# A nanobody against a Bdellovibrio DUF1871 protein

The target was a DUF1871 domain-containing protein from Bdellovibrio, possibly a single domain of it. Its site was a mostly helical surface of aromatic and basic side chains.

Target sequence: MSDQTGYKEVLENLRRYLQHWDPVGVIPNLIKDGHAPSEYDSYAGPLYTLLASGASEEKVEEHLKQCLKYMGLHYVEKRDRAMAKSLHTYFKNSGF

Starting nanobody, 112 residues: EVQLVESGGGLVQAGGSLRLSCVASGITISNNILAWYRQPPGNERDWVATIMGDYTIYADSVKGRFTVSRDNAKNTLYLQMNSLEPEDTATYYCWDLNNNIWGQGTLVTVSS

The predicted pose of the binder on its target:
């Protein structure tokens, strides 16, 4: 994933991660065929930038905590740690 | 080749139970976000449940009746379906979000 198509595919996949993470709880019944409304689309770019910088799993987790703070929500250990680990693993395996 | 293969579907009476399996090959699913979807006849695939590590999330319509789980040693995702209702009739698909890969589906028919 080193070309413009690769960037677009990764960005689209990060949006899917965010939609299934859904900490606000507004998307679960709206997800169809793996897709959902664009509630979290503005978070995908900053998340991509963080991951592309080589951020550790711990830094990804801290980023998610900051996102939750902006949403007015609190950290949920099992959900948010699992999300950080999965994002880190995904990006590491994507070849960036 | 990367594949997800669902099994365990069938015909069951209302109030009954089924356990679906989704066996992954060509990938390791232990750190992946996995989901179950279902497609009722003539409809789009509806989200059923997601598992992220040990954290699980369910659609309101199945909460309390369905349980998703994962056996990393067997590279397998499960869906335990209890108290089945006719509206649960659908083809059930597993989905690996990390790889954006769907299984072929397994049909569940719940008779009244």
């Amino acid at each position: 994933m080193s070309d413009q198509t690769g960037y677009k595919e990764v960005l689209e996949n990060l949006r899917r991660y965010l939609q299934h993470w859904d900490p606000v709880g507004v998307i679960p019944n709206l997800i169809k065929d793996g897709h959902a409304p664009s509630e979290y689309d503005s978070y995908a770019g900053p998340l991509y930038t963080l991951l592309a910088s080589g951020a550790s799993e711990e830094k990804v987790e801290e980023h998610l905590k900051q996102c939750l703070k902006y949403m007015g929500l609190h950290y949920v250990e099992k959900r948010d740690r699992a999300m950080a680990k999965s994002l880190h693993t995904y990006f590491k395996n994507s070849g960036f | 080749e990367v594949q997800l293969v669902e099994s365990g579907g069938g015909l069951v009476q209302a109030g009954g139970s089924l356990r679906l399996s989704c066996v992954a090959s060509g990938i390791t699913i232990s750190n992946n976000i996995l989901a179950w979807y279902r497609q009722p006849p003539g409809n789009e695939r509806d989200w059923v449940a997601t598992i992220m590590g040990d954290y699980t999330i369910y659609a309101d319509s199945v909460k309390g009746r369905f349980t998703v789980s994962r056996d990393n040693a067997k590279n397998t995702l499960y869906l335990q379906m209890n108290s089945l209702e006719p509206e649960d009739t659908a083809t059930y698909y597993c989905w690996d979000l990390n790889n954006n890969i769907w299984g072929q589906g397994t049909l569940v028919t719940v008779s009244s």

Numbering is sequential along each chain, without an antibody scheme. The structures and binding outcomes here were all computed, and no affinity was measured.

In the starting model, CDR3 lay against target R16, Y17 and H20, while CDR2 reached target W21, K78 and R79. CDR1 touched target Y17, S86 and T89. From the framework, Y37 hydrogen-bonded to target H20 and W47 rested on target P28. Each round edited the best nanobody so far, called the parent, and was judged against it.

## CDR2 and CDR3 against the helices

Round 1 combined M52→V and Y55→D. The methionine had rested on target W21, and the tyrosine on target K78 and R79. Predicted binding was reduced, and the variant could not be placed with confidence. Aspartate complements basic residues in charge, but both edits removed reach and nonpolar surface, which may have mattered more.

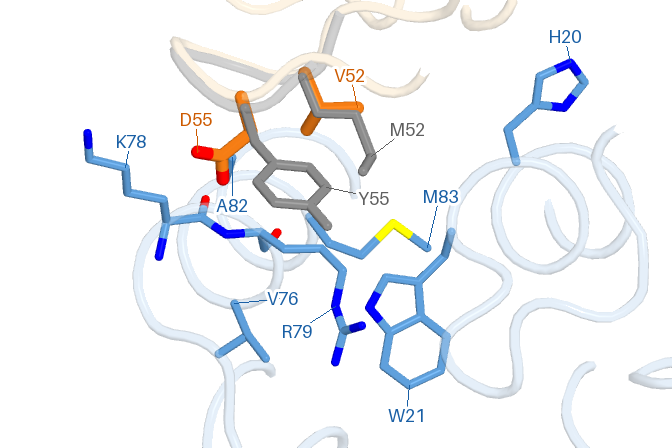
M52→V and Y55→D overlaid on the parent's pose near target W21, K78 and R79, with old side chains gray, new ones orange and target residues blue. Dashes in these pictures mark polar contacts in a single prediction; the description keeps to bonds found in a majority of the models.

Round 2 paired G53→S, at a glycine that grazed target A82, with Y55→R, at the tyrosine lying on target K78 and R79. Predicted affinity decreased, and no reliable pose emerged. Arginine would have put positive charge beside basic residues, though the serine could also have contributed.

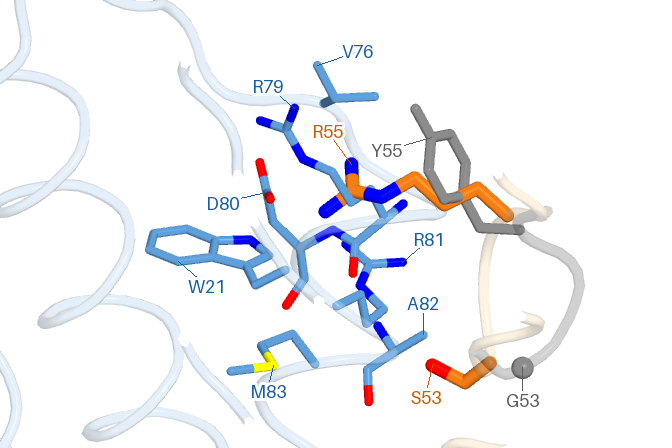
G53→S and Y55→R overlaid on the parent's pose near target R79 and A82.

In round 3, the edits were L97→F and N98→Q. The leucine had nestled against target R16, Y17 and H20, and the asparagine had hydrogen-bonded to target Y17. The pair was predicted to weaken binding, leaving the complex uncertain. Both replacements were larger and may have crowded this patch.

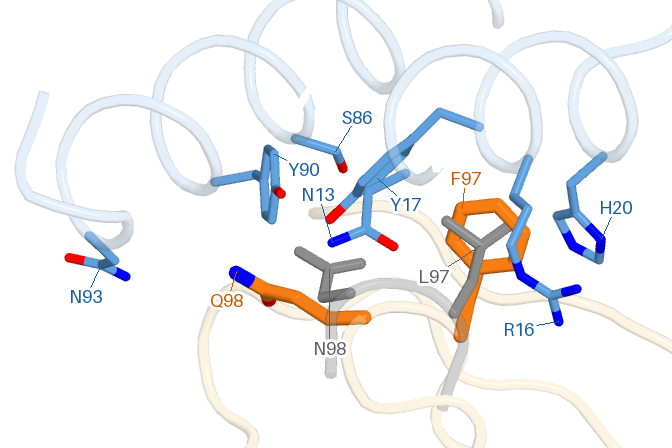
L97→F and N98→Q beside target R16, Y17 and H20.

Round 4 made Y55→L alone, replacing the ring that lay on target K78 and R79. This was predicted to be harmful, with no dependable pose. Hydrophobicity alone apparently did not suffice: an aromatic face can cover the long stems of lysine and arginine and attract their charges in a way leucine cannot.

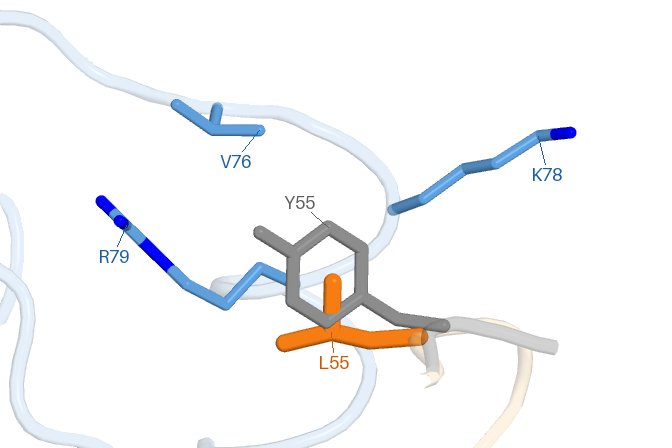
Y55→L overlaid on the parent's pose beside target K78 and R79.

N32→I and Y55→S came together in round 5. The asparagine had only brushed target S86, while the tyrosine had leaned on target K78 and R79. Predicted binding was reduced, and the placement was unresolved. Serine retained a hydroxyl but probably could not replace the ring's packing; the isoleucine's share was unknown.

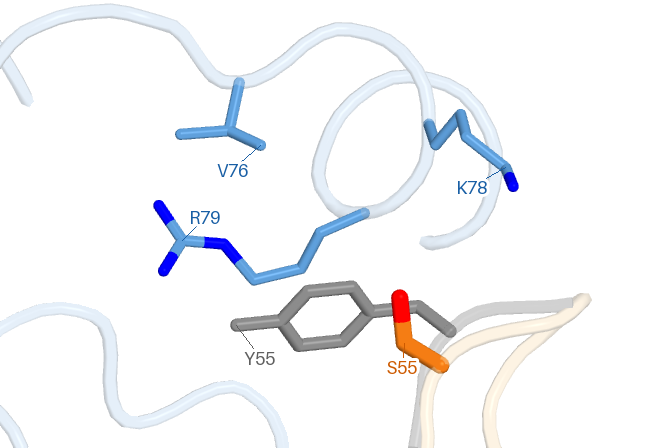
Y55→S beside target V76, K78 and R79.

Round 6 joined A59→L, at a position without steady target contact, to L97→Y, at the leucine against target R16, Y17 and H20. Predicted affinity fell, and no trustworthy complex was obtained. As in round 3, a ring at binder position 97 may have been too bulky, but neither round isolated it.

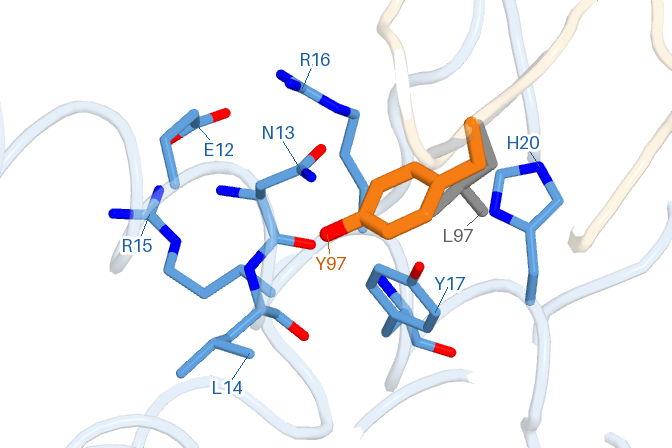
L97→Y overlaid on the parent's pose near target R16, Y17 and H20.

Round 7 used Y55→Q by itself, again exchanging the tyrosine on target K78 and R79. The edit was predicted to weaken binding and gave no secure pose. A polar amide served no better than leucine as a way to keep the interface, which suggested that the ring itself mattered.

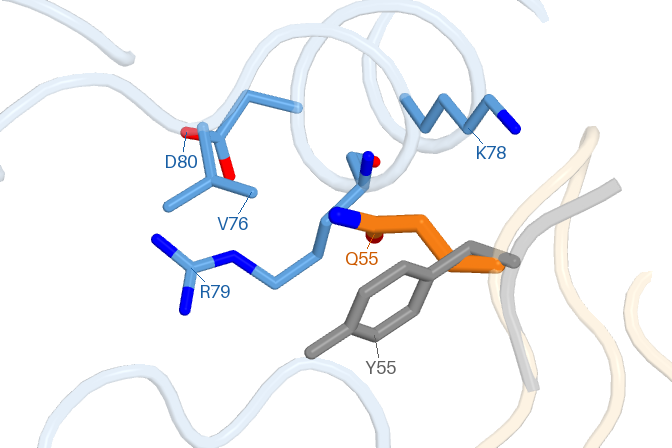
Y55→Q overlaid on the parent's pose beside target K78 and R79.

## The CDR1 and CDR2 margins

Round 8 introduced G53→L and I57→Y. The glycine had sat lightly by target A82, and the isoleucine had hardly reached target H20 and W21. Together the edits were predicted to be harmful, and the binding mode was uncertain. Added bulk at either position could have been responsible.

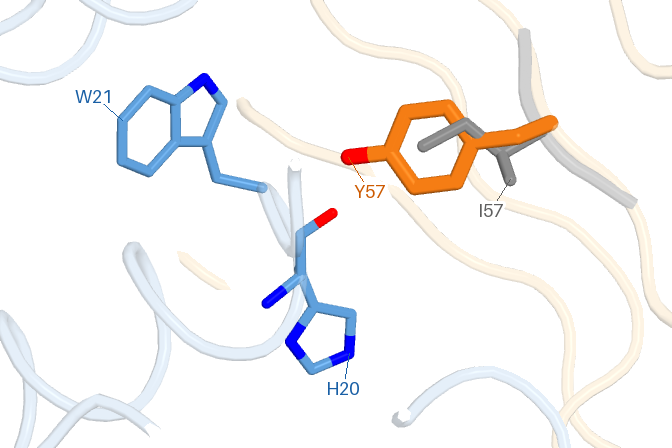
I57→Y overlaid on the parent's pose near target H20 and W21.

Round 9 changed the same lightly engaged residues, near target A82, H20 and W21, through G53→A and I57→L. Predicted affinity decreased, again without a convincing pose. The contacts did not explain why such modest edits were costly.

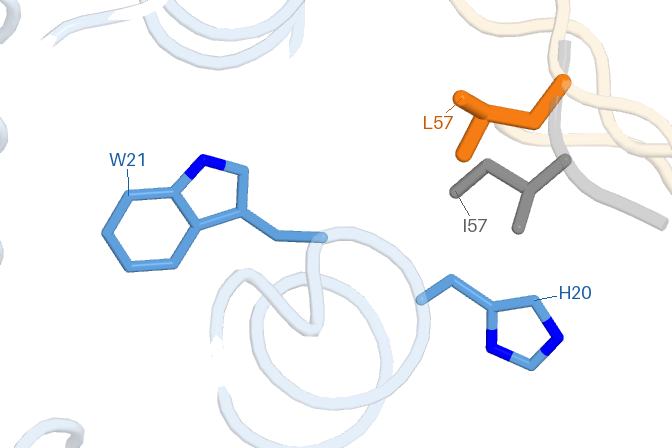
I57→L near target H20 and W21.

Round 10 combined N31→T with Y55→D. The asparagine had touched target T89 and formed a backbone hydrogen bond with target S86; the tyrosine had covered target K78 and R79. Predicted binding was reduced, and the nanobody had no well-defined position. Losing the ring was a plausible cause, although the threonine was never tested separately.

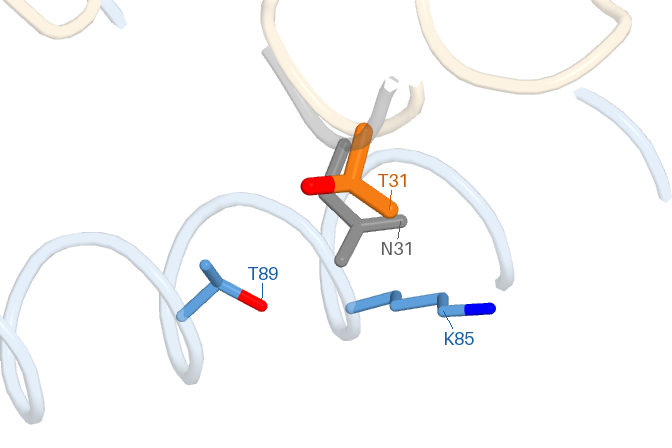
N31→T overlaid on the parent's pose near target K85 and T89.

Round 11 made I57→R alone, at the isoleucine that skimmed target H20 and W21. Predicted binding was improved, and this variant became the parent. The arginine packed against target D22, formed a salt bridge with it and hydrogen-bonded to its backbone. A long, positive side chain evidently suited an acidic loop residue that isoleucine had left unengaged.

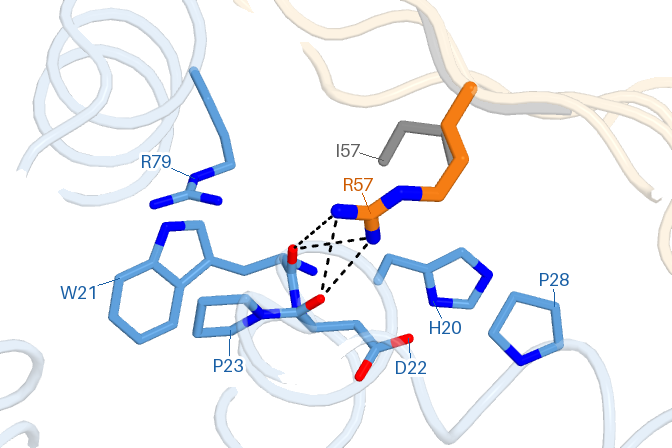
I57→R beside target H20, W21 and D22.

## Around target Y17, H20 and W21

Round 12 made N98→P. In the new parent, the asparagine lay on target Y17 and hydrogen-bonded to target Y17 and S86. Predicted affinity increased, so the proline was carried forward with R57. The old contacts gave way to a backbone hydrogen bond with target N13. Proline restricts the backbone and may have held CDR3 in a shape suited to that bond.

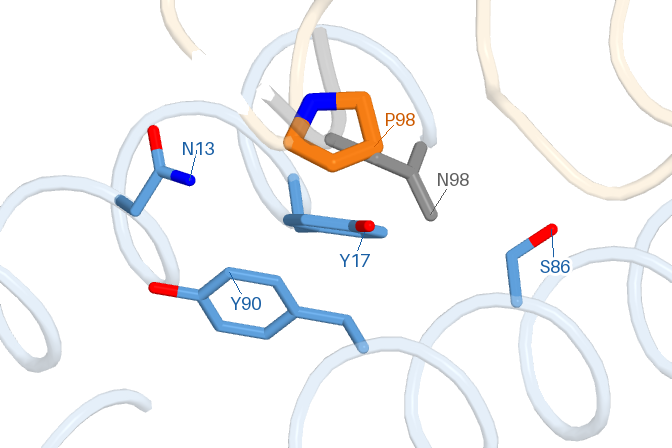
N98→P among target N13, Y17, S86 and Y90.

In round 13, M52→F accompanied L97→R. The methionine had touched target A82 in this parent, and the leucine still sat against target R16, Y17 and H20. The pair was predicted to be very harmful, and no credible pose remained. A positive charge beside target R16 or a rigid ring in place of flexible methionine could each have disrupted the fit.

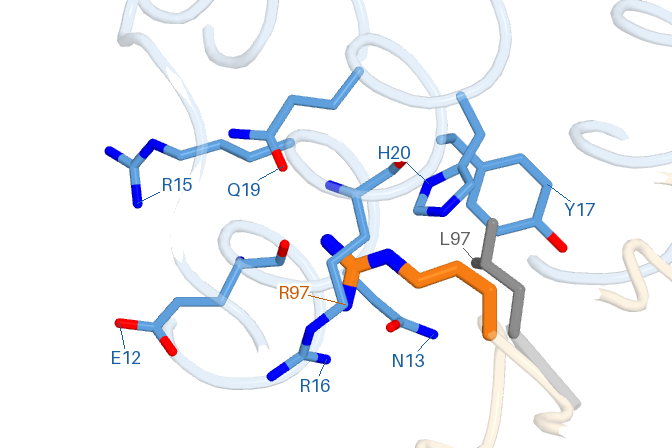
L97→R overlaid on the parent's pose near target R16, Y17 and H20.

Round 14 made R57→V, replacing the arginine that formed a salt bridge with target D22 and hydrogen-bonded to the backbone of target W21 and D22. Predicted affinity dropped sharply, and the complex could not be modelled with confidence. Short, nonpolar valine could supply none of those interactions, which supported the reading of round 11.

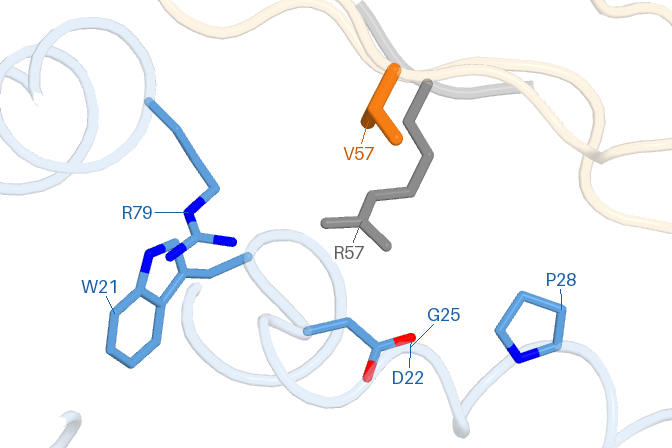
R57→V near target W21 and D22.

Round 15 paired I33→V with R57→K. The isoleucine had rested on target Y17, and the arginine had engaged target D22 and the backbone of target W21. The edits were predicted to strengthen binding, and both entered the parent.

The valine kept the contact with target Y17. The lysine hydrogen-bonded to the backbone of target H20 and W21 without the salt bridge, and binder N31 lost its backbone bond to target S86. These contacts did not explain the gain or assign it to either edit, but lysine did preserve a long, positive hydrogen-bond donor.

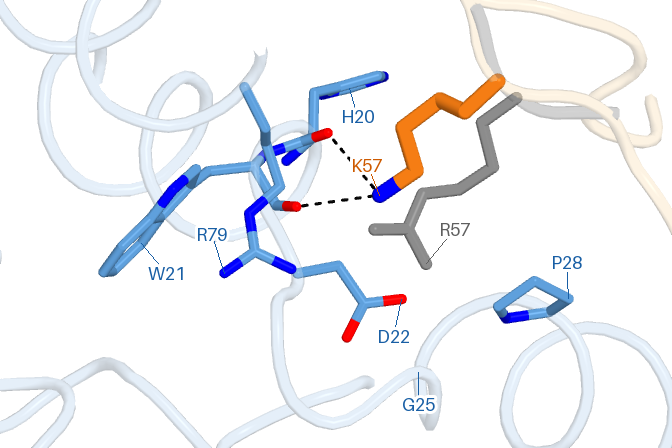
R57→K beside target H20, W21 and D22.

## Along the helix from target K78 to Y90

Round 16 made Y55→I, at the tyrosine still lying on target K78 and R79. Predicted binding was greatly reduced. The pose shifted, with the isoleucine against target V76 and R79. Binder V33 left target Y17 for target A82, M83 and S86, and binder K57 lost its bonds to the backbone of target H20 and W21. The tyrosine therefore seemed to help position the whole nanobody.

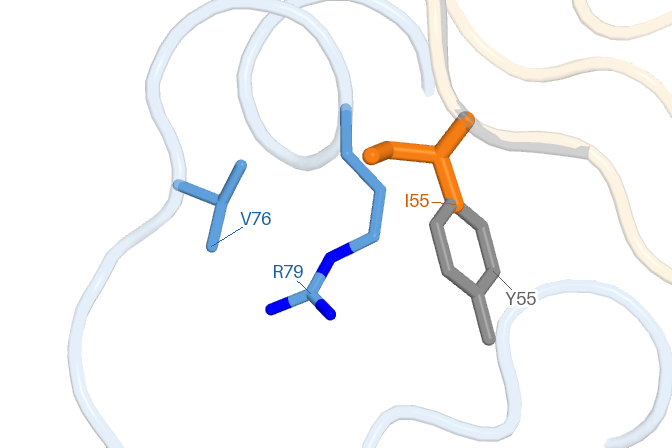
Y55→I beside target V76 and R79, with the parent overlaid on the new pose.

Round 17 combined G53→D and K57→R. The glycine had scarcely met target A82, and the lysine had bonded to the backbone of target H20 and W21. This pair was predicted to be helpful and was retained in the parent.

The aspartate packed on target A82 and K85 and formed a salt bridge with that lysine. The arginine restored the bridge to target D22 and hydrogen-bonded to the backbone of target H20. Matching charges at both places probably helped, though neither edit could be credited alone. The serine, leucine and alanine tried earlier at binder position 53 had offered no such charge.

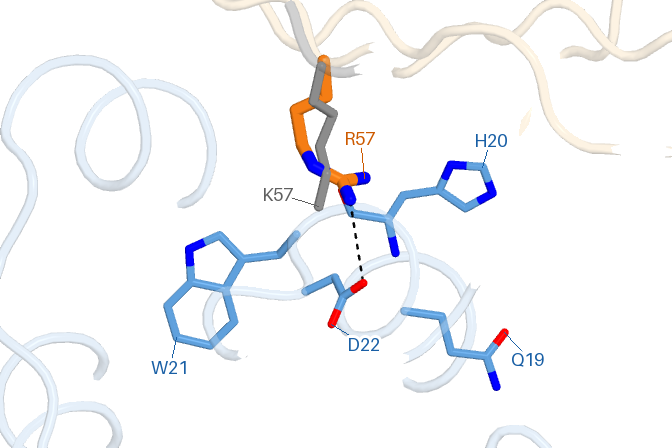
K57→R beside target H20, W21 and D22.

Round 18 made P98→T, at the proline that touched target Y90 and formed a backbone hydrogen bond with target N13. Predicted affinity decreased, and the parent stood. In a shifted pose, the threonine lay on target K85, S86 and T89 and hydrogen-bonded to S86. Binder N32 gained a bond to target K85, but binder D53 lost its packing, and binder V33 moved from target Y17 to A82 and M83. Releasing the proline's constraint may have allowed this less favorable arrangement.

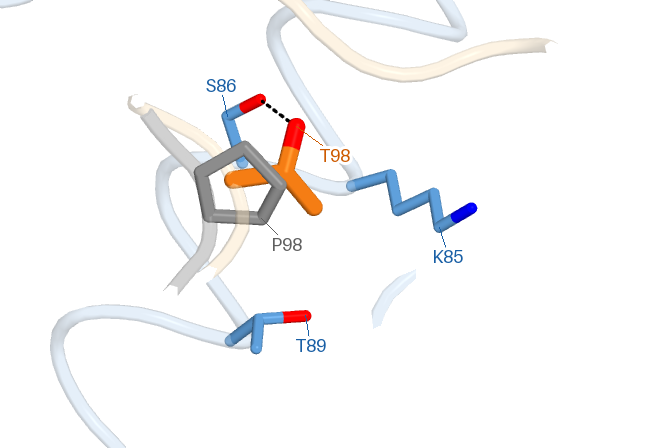
P98→T beside target K85, S86 and T89, with the parent overlaid on the new pose.

## The whole interface

The best design came from round 17 and differed from the start by I33→V, G53→D, I57→R and N98→P. Its predicted binding was greatly improved over the starting nanobody's, and its interface was modelled with confidence.

Final sequence: EVQLVESGGGLVQAGGSLRLSCVASGITISNNVLAWYRQPPGNERDWVATIMDDYTRYADSVKGRFTVSRDNAKNTLYLQMNSLEPEDTATYYCWDLPNNIWGQGTLVTVSS

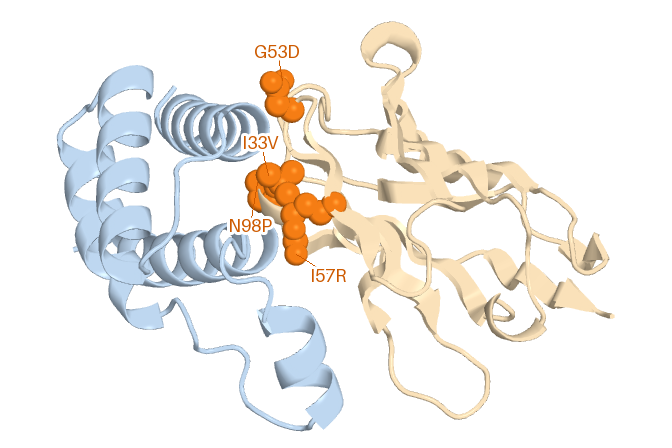
The final complex, with the target pale blue, the nanobody pale orange and side chains that differ from the start as orange spheres.

The predictions favored a nanobody built around target H20, with Y37 and T50 hydrogen-bonding to it and W95 and L97 packing against it and target R16. Nonpolar support came from binder V33 on target Y17, W47 on target P28, and M52 on target W21 and M83. Around that core, they favored tyrosine at binder position 55 against target K78 and R79, a long basic residue at 57 near target D22, and proline at 98 by target N13 and Y90. Aspartate at 53 complemented target K85, although it was tested only alongside another edit.

The predictions argued most clearly against giving up the ring of binder Y55, shortening R57 to a nonpolar residue or exchanging P98 for threonine. Aromatic or basic replacements for binder L97, and substitutions at M52, also looked unfavorable, but that evidence came only from paired edits.